Substitutions in a nanobody against a Vibrionaceae globin

The site posed a problem of mixed chemistry: a largely helical surface on which leucines and isoleucines lay among glutamines, serines and many acidic residues. A binder had to cover the nonpolar patches without leaving buried polar groups unpaired. The target was a globin domain-containing protein from Vibrionaceae, and the binder was a nanobody. Nothing was assayed; all structures and binding effects were model predictions.

Target sequence: MDHHEVFNDSYLRCNENPEFFTLFYQIFWESSDHFREMFADTDMNHQIQMLRASLHILMLASVSTDAKELVKRFGVRHGTTGYGVKPEDLDIWFECMLQTVSICDRNWTPEVELAWRQCFAKGIEVMKAHCSGYLPLVD

Starting nanobody: EVQLVESGGGLVQAGGSLRLSCAASGSTLDALLIGWYRQAPGKQRVVVASINNNGRTIYSNSVKGRFTISRDNAKNTVYLQMNSLKPEDTAVYYCWLLLKSFESYWGQGTQVTVSS

Predicted starting complex, target first:
């Protein structure tokens, strides 16, 4: 089974858990006071919608030139002229996502984690290259 | 209700080691995640290491290879083994617990001071 199929099955299982995105934000916001303060006045439903969109765009950056261009624009908006996000912040963001997957995916294995890393590697690389942006991406 | 008590902090020379403990009182059968966080003087509190209920760990880049988080479910205790300590590791270290109910708890903190 290729890593795209493994990832897609895992993502579907995670999305069946209604707490998946809420758990991610709780883990992520507690990973640094900076992140918590950055989102202090935001609406949870809006943040979950932005997270869903961001995951979709970042995953598609491996297979779509249009998605890569969108990730570049989000990177610029979140970089030094925007929110001041650093590349290390994106690594923390993605590790928090993987922690959440390992909790929520009832069929989680090391191969699932590898599939997630492989599917998002290009999107995260592009985002880091154009700014240190992390999700949620503000529209 | 859960209470968390950190211990094991203190003064140590650079290059030395400390082992922090976080003892939970009350039931932690519903624990999803337990982690260690630190706040250096004048800085914001940030994650150092965490371990989830499946044993998956996260480490910040600044501590990878030097710190190890572990969990003893029989004792309701989480440990942070800190090796090759640097003056930059000086901070108050806090334990944080997240339950399935999404209730979370912070300990009161233990001071770690690394002298050069």
């Amino acid at each position: 089974m290729d890593h795209h199929e493994v990832f897609n099955d895992s993502y579907l299982r995670c999305n069946e858990n209604p707490e998946f995105f809420t758990l991610f934000y709780q883990i992520f916001w507690e990973s640094s006071d900076h992140f918590r303060e950055m989102f202090a006045d935001t609406d949870m439903n809006h943040q979950i919608q932005m997270l869903r969109a961001s995951l979709h765009i970042l995953m598609l950056a491996s297979v779509s030139t249009d998605a890569k261009e969108l990730v570049k624009r989000f990177g610029v908006r979140h970089g030094t002229t925007g929110y001041g996000v650093k590349p290390e912040d994106l690594d923390i963001w993605f590790e928090c996502m993987l922690q959440t997957v390992s909790i929520c995916d009832r069929n989680w294995t090391p191969e699932v984690e590898l599939a997630w890393r492989q599917c998002f590697a290009k999107g995260i690389e592009v985002m880091k290259a154009h700014c240190s942006g992390y999700l949620p991406l503000v529209d | 209700e859960v209470q968390l008590v950190e211990s094991g902090g203190g003064l140590v020379q650079a290059g030395g080691s400390l082992r922090l403990s976080c003892a939970a009182s009350g039931s932690t059968l519903d624990a999803l995640l337990i982690g260690w966080y630190r706040q250096a003087p004048g800085k914001q509190r940030v994650v150092v290491a965490s371990i989830n209920n499946n044993g998956r760990t996260i480490y910040s880049n600044s501590v990878k290879g030097r710190f190890t988080i572990s969990r003893d479910n029989a004792k309701n205790t989480v440990y942070l083994q800190m090796n090759s300590l640097k003056p930059e590791d000086t901070a108050v270290y806090y334990c944080w617990l997240l339950l399935k109910s999404f209730e979370s708890y912070w300990g009161q903190g233990t001071q770690v001071t690394v002298s050069s």

Residues were numbered sequentially along each chain, without an antibody numbering scheme. Every substitution was in the binder, and each candidate was built from the best design so far.

1. For the N53->Y candidate, predicted binding deteriorated sharply. In CDR2, N53 had only grazed target I103, and with tyrosine there the binder could not be placed reliably. The ring may have been too bulky for this edge of the interface.

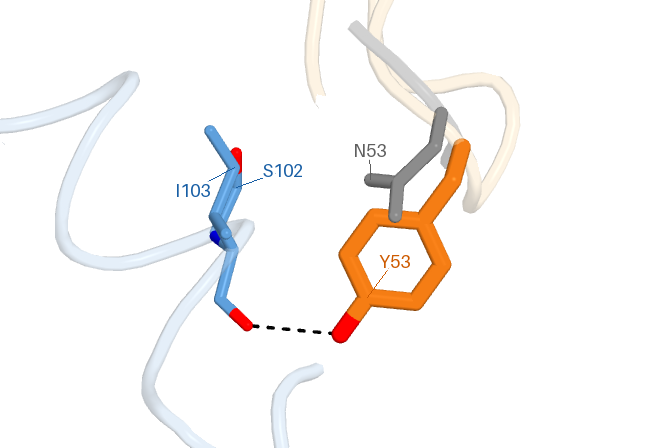
N53->Y near target S102 and I103, with the old side chain gray, the new one orange and target residues blue. The close-ups each come from a single predicted structure, whose polar contacts are dashed; the text goes by what most predictions agree on, which may be fewer bonds.

2. When introduced into CDR3, K100->P greatly improved predicted binding and was carried forward. Neither lysine nor proline made steady contact with the target, so contacts did not explain the gain. Proline restricts the backbone and may have held the loop in a favorable shape.

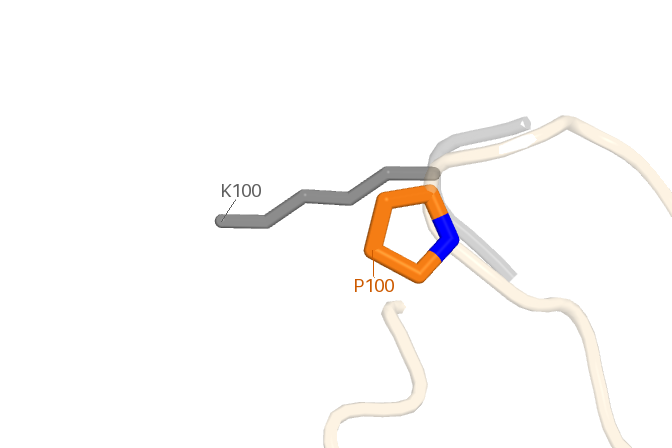
K100->P, with no target residue close enough to be drawn.

3. Computed binding strength for N54->R seemed higher than for the best design so far, and the substitution was kept. This CDR2 asparagine had hydrogen-bonded to target S102, including its backbone. Arginine retained the backbone bond, added one to the backbone of target D105 and lay against target W108. Its longer reach probably brought that loop into play.

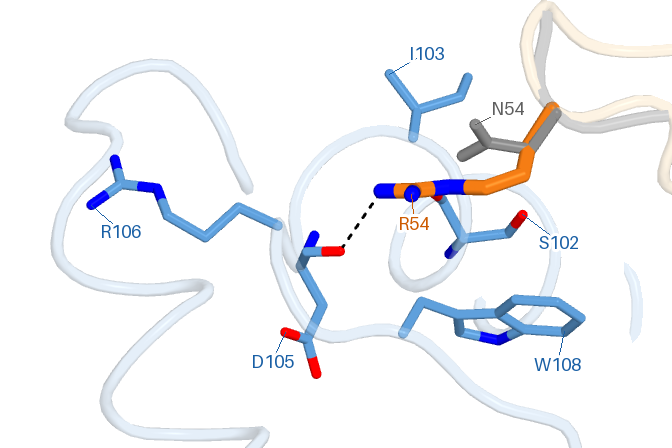
N54->R beside target S102, D105 and W108.

4. With L33->K and R54->S included, the binder was expected to fall far below the best design so far. No dependable complex emerged. Lysine put a charge where CDR1 leucine had covered target I27 and Q99, while serine lacked arginine's reach toward target D105 and W108. Either could have been responsible.

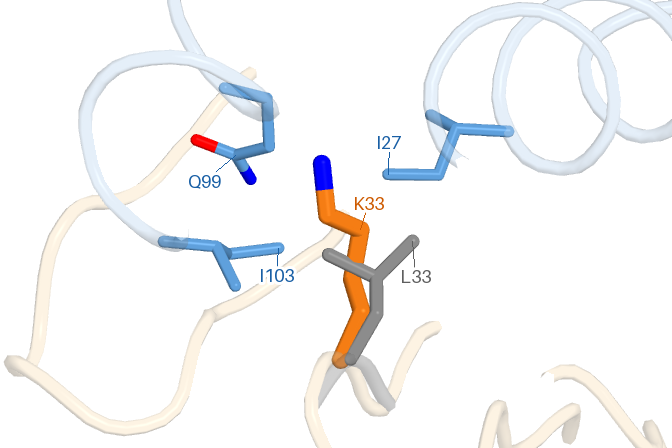
L33->K near target I27, Q99 and I103, with the variant laid onto the earlier pose.

5. Assessed alone, R56->S left the binder far behind in predicted binding. In CDR2, R56 had formed salt bridges with target E95 and E113, hydrogen-bonded to target Q99 and rested against target L98 and S102. Serine merely brushed target W108, and binder L32 and V46 lost contacts too. It was probably too short to span this patch.

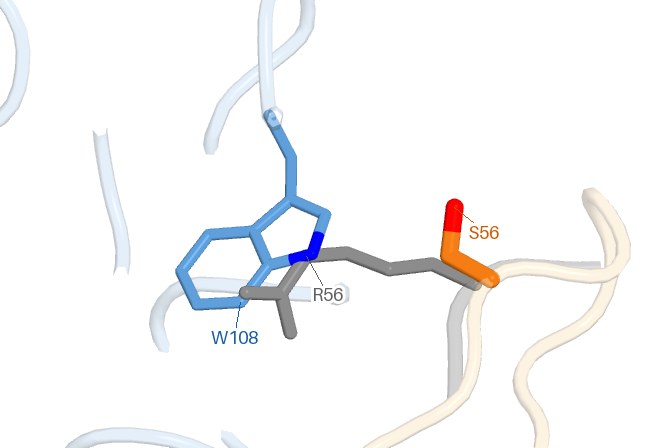
R56->S near target W108, with the old binder laid onto the new pose.

6. For the N53->G and F102->L candidate, modelled affinity fell steeply. Glycine lost the faint contact with target I103. In CDR3, F102 had lain across target E19, T22, L23 and Q26, whereas leucine held only Q26. Framework R45 also lost its hydrogen bonds to target D33. The two substitutions' effects could not be separated.

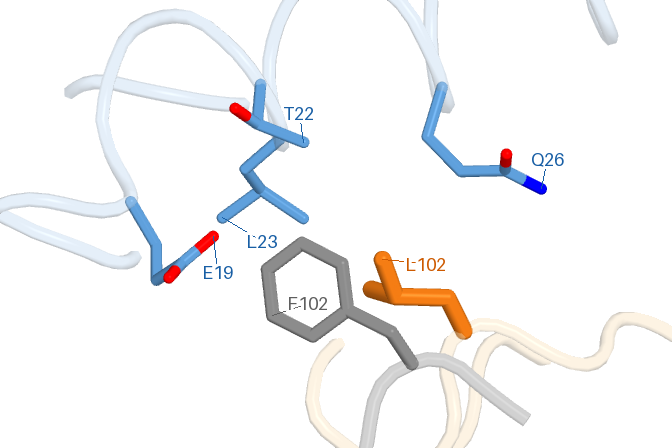
F102->L beside target E19, T22, L23 and Q26.

7. With L32->R and L98->I, predicted binding worsened greatly. CDR1 L32 had covered target L23 and I103, but arginine scarcely reached I103. At CDR3 position 98, isoleucine met target I27 instead of Q26. A charge facing nonpolar residues was a plausible cause, as was the changed branching at 98.

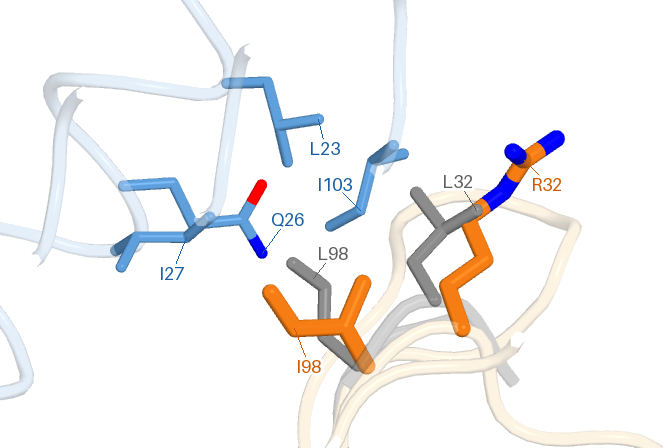
L98->I and L32->R near target L23, Q26, I27 and I103.

8. On its own, L98->S severely impaired predicted binding. The binder's leucine had sat against target Q26, and with serine the binding geometry became uncertain. A small polar side chain probably left this space underfilled.

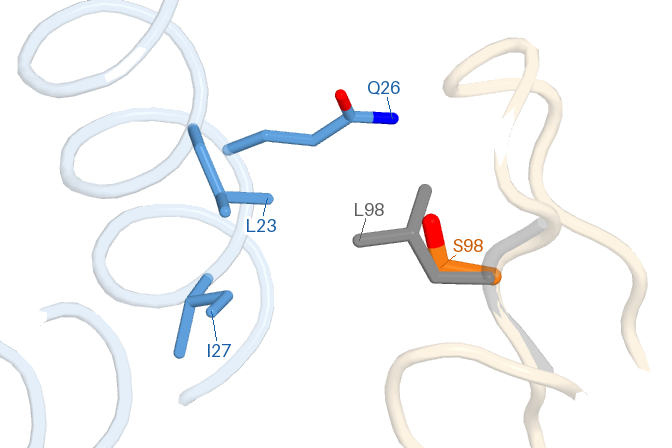
L98->S near target L23, Q26 and I27, with the variant laid onto the earlier pose.

9. Computed binding for N52->R with R56->S seemed far weaker, and no convincing placement was found. CDR2 N52 had hydrogen-bonded to target Q99 and S102 while touching I103, a snug setting for arginine. However, R56->S had already been very costly alone, so the effect of N52->R remained unknown.

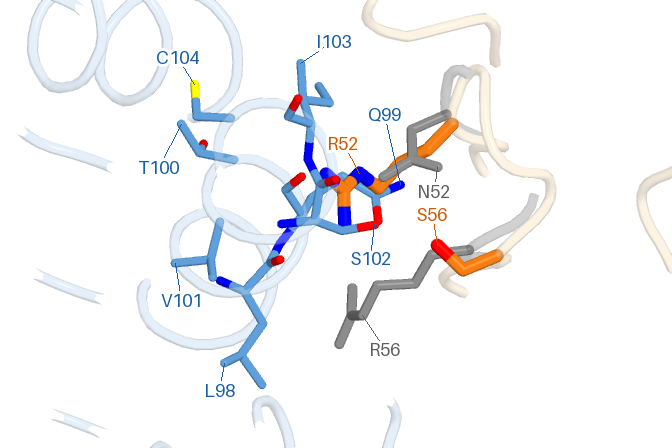
R56->S and N52->R near target L98, Q99, S102 and I103, with the variant laid onto the earlier pose.

10. Carrying L33->Y and F102->D, the binder was predicted to trail the best design so far by a wide margin. Its position on the target was unresolved. Tyrosine added bulk facing target I27 and Q99, and aspartate replaced a ring with a short acid near target E19. Neither substitution was isolated.

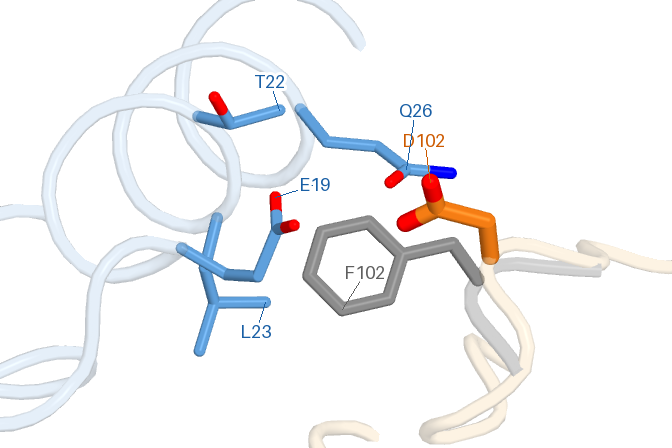
F102->D near target E19, T22, L23 and Q26, with the variant laid onto the earlier pose.

11. Assessed together, L98->Y and F102->N gave far poorer predicted binding, with no trustworthy complex. Both altered CDR3 side chains that had met target Q26. Tyrosine may have crowded that spot, or asparagine may have covered too little of it.

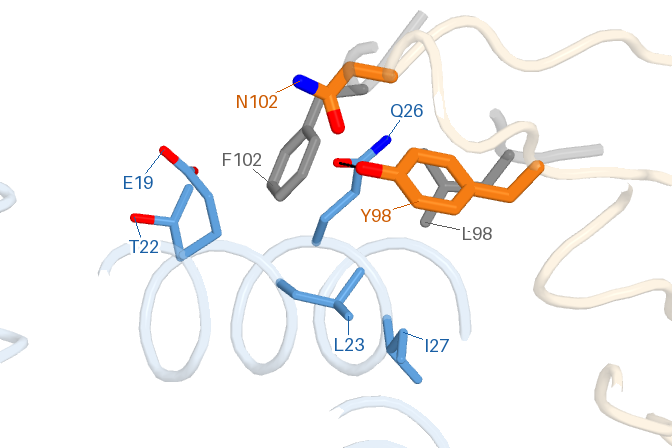
F102->N and L98->Y near target E19, L23, Q26 and I27.

12. For the F102->E candidate, predicted affinity stayed about level, and phenylalanine was retained. Glutamate gave up the ring's packing and brought a like charge near target E19. It kept the backbone hydrogen bond to target Q26, however, and binder L98 gained contact with target I27, perhaps compensating. The ring thus appeared dispensable, so its loss alone was unlikely to explain candidates 6, 10 and 11.

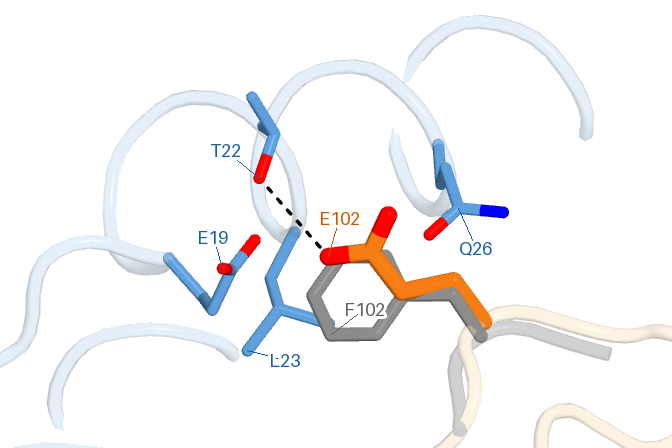
F102->E beside target E19, T22, L23 and Q26.

13. For N53->F, modelled binding declined. The ring settled against target I103, which asparagine had only grazed. Elsewhere, binder L32 lost target L23, binder N52 lost its bond to the target Q99 backbone, and binder F102 lost target T22. As with tyrosine, the added bulk may have disturbed the surrounding fit.

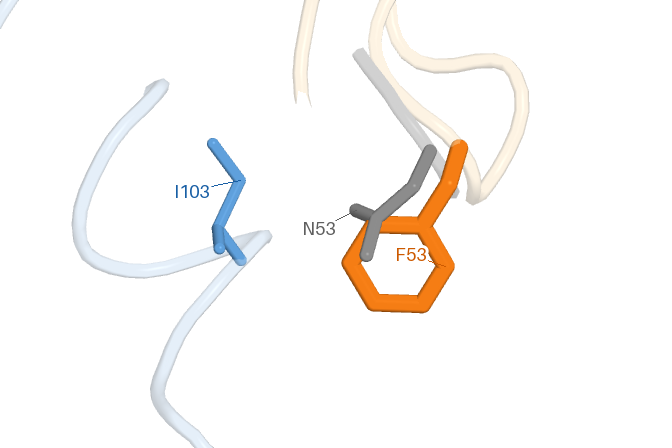
N53->F beside target I103.

14. When introduced, R56->Y had little effect on predicted binding, and arginine stayed. Tyrosine gave up the salt bridges but lay against target L98, Q99, S102, W108 and E113. It hydrogen-bonded to target E113 and to R117, whose charge had opposed the arginine, while a few contacts shifted elsewhere. Set beside serine, this suggested that size and hydrogen bonding mattered more than positive charge.

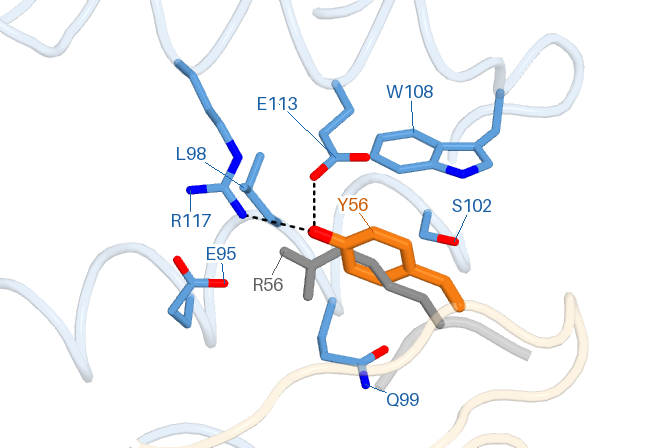
R56->Y among target E95, L98, Q99, S102, W108, E113 and R117.

15. Predicted binding for N52->V with R54->Y seemed much weaker, and the binder found no well-defined position. Valine could not supply asparagine's side-chain hydrogen bonds at target Q99 and S102. Tyrosine may have fitted poorly where flexible arginine had reached target D105. Either change might have sufficed.

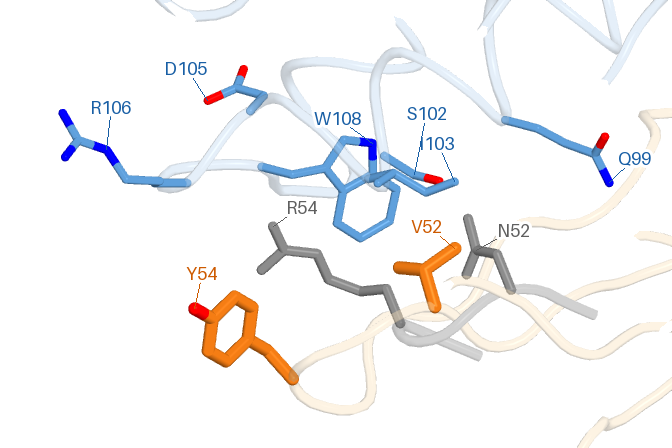
N52->V and R54->Y near target Q99, S102, I103, D105 and W108.

16. With I58->R and W96->T present, the binder was expected to underperform the best design so far by a large margin. Arginine at CDR2 position 58 still contacted target E95 and Q99 but formed no salt bridge. Threonine in CDR3 lost tryptophan's contact with target E30, although framework Y37 picked up that residue. Binder R56 also lost its backbone bond to target Q99. Neither substitution could be singled out.

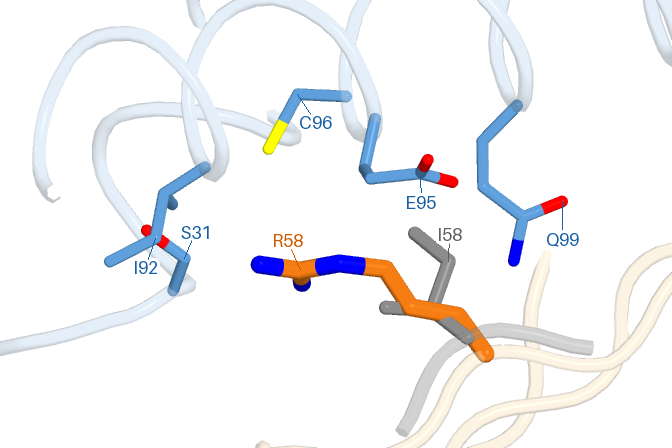
I58->R near target S31, I92, E95 and Q99.

17. Assessed together, L33->Y and I58->F were predicted to outperform the best design so far, and both were kept. Y33 met target I27 and Q99 as leucine had, while F58 held target E95 but no longer Q99. Binder L32, V46 and F102 each lost some contact, so the contacts did not explain the gain. Broader aromatic faces may have fitted the helices better. Tyrosine at 33 was evidently tolerable here, which cast suspicion on F102->D or the pairing in candidate 10.

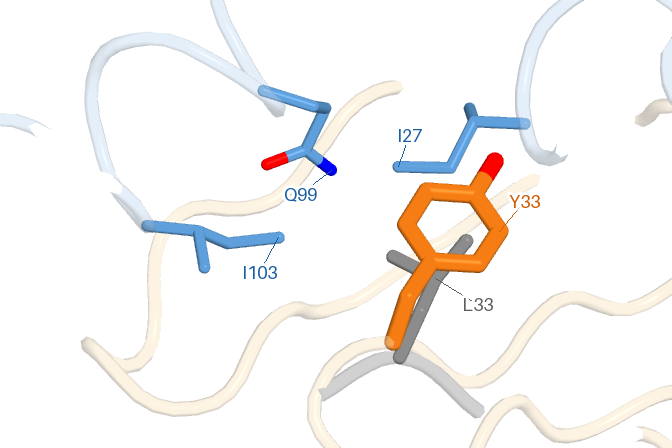
L33->Y beside target I27, Q99 and I103.

The best design overall was candidate 17, carrying L33->Y, N54->R, I58->F and K100->P. Its interface was modelled with confidence, and its predicted binding was far better than that of the starting nanobody.

Final nanobody: EVQLVESGGGLVQAGGSLRLSCAASGSTLDALYIGWYRQAPGKQRVVVASINNRGRTFYSNSVKGRFTISRDNAKNTVYLQMNSLKPEDTAVYYCWLLLPSFESYWGQGTQVTVSS

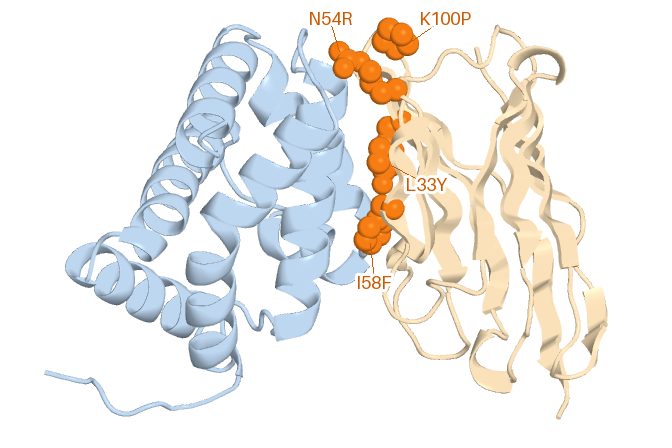
The final complex, with the target pale blue, the binder pale orange and the side chains that differ from the start as orange spheres.

The predictions favored an interface centered on CDR2 against the target helix bearing E95, Q99 and S102. Binder position 56 needed a large side chain able to hydrogen-bond, either arginine or tyrosine. Arginine suited position 54, reaching the target D105 backbone, and aromatic rings at 33 and 58 helped as a pair. In CDR3, the predictions favored proline at 100 and leucine at 98, against target L23 and Q26, while position 102 accepted phenylalanine or glutamate.

Binder L32, N52 and W96 were changed only in unfavorable pairs, so keeping them was the cautious choice. Framework Q44, R45 and V47 held the target's S31 to E37 stretch and were never varied. The clearest things to avoid, according to the predictions, were serine at binder positions 56 or 98 and an aromatic ring at 53.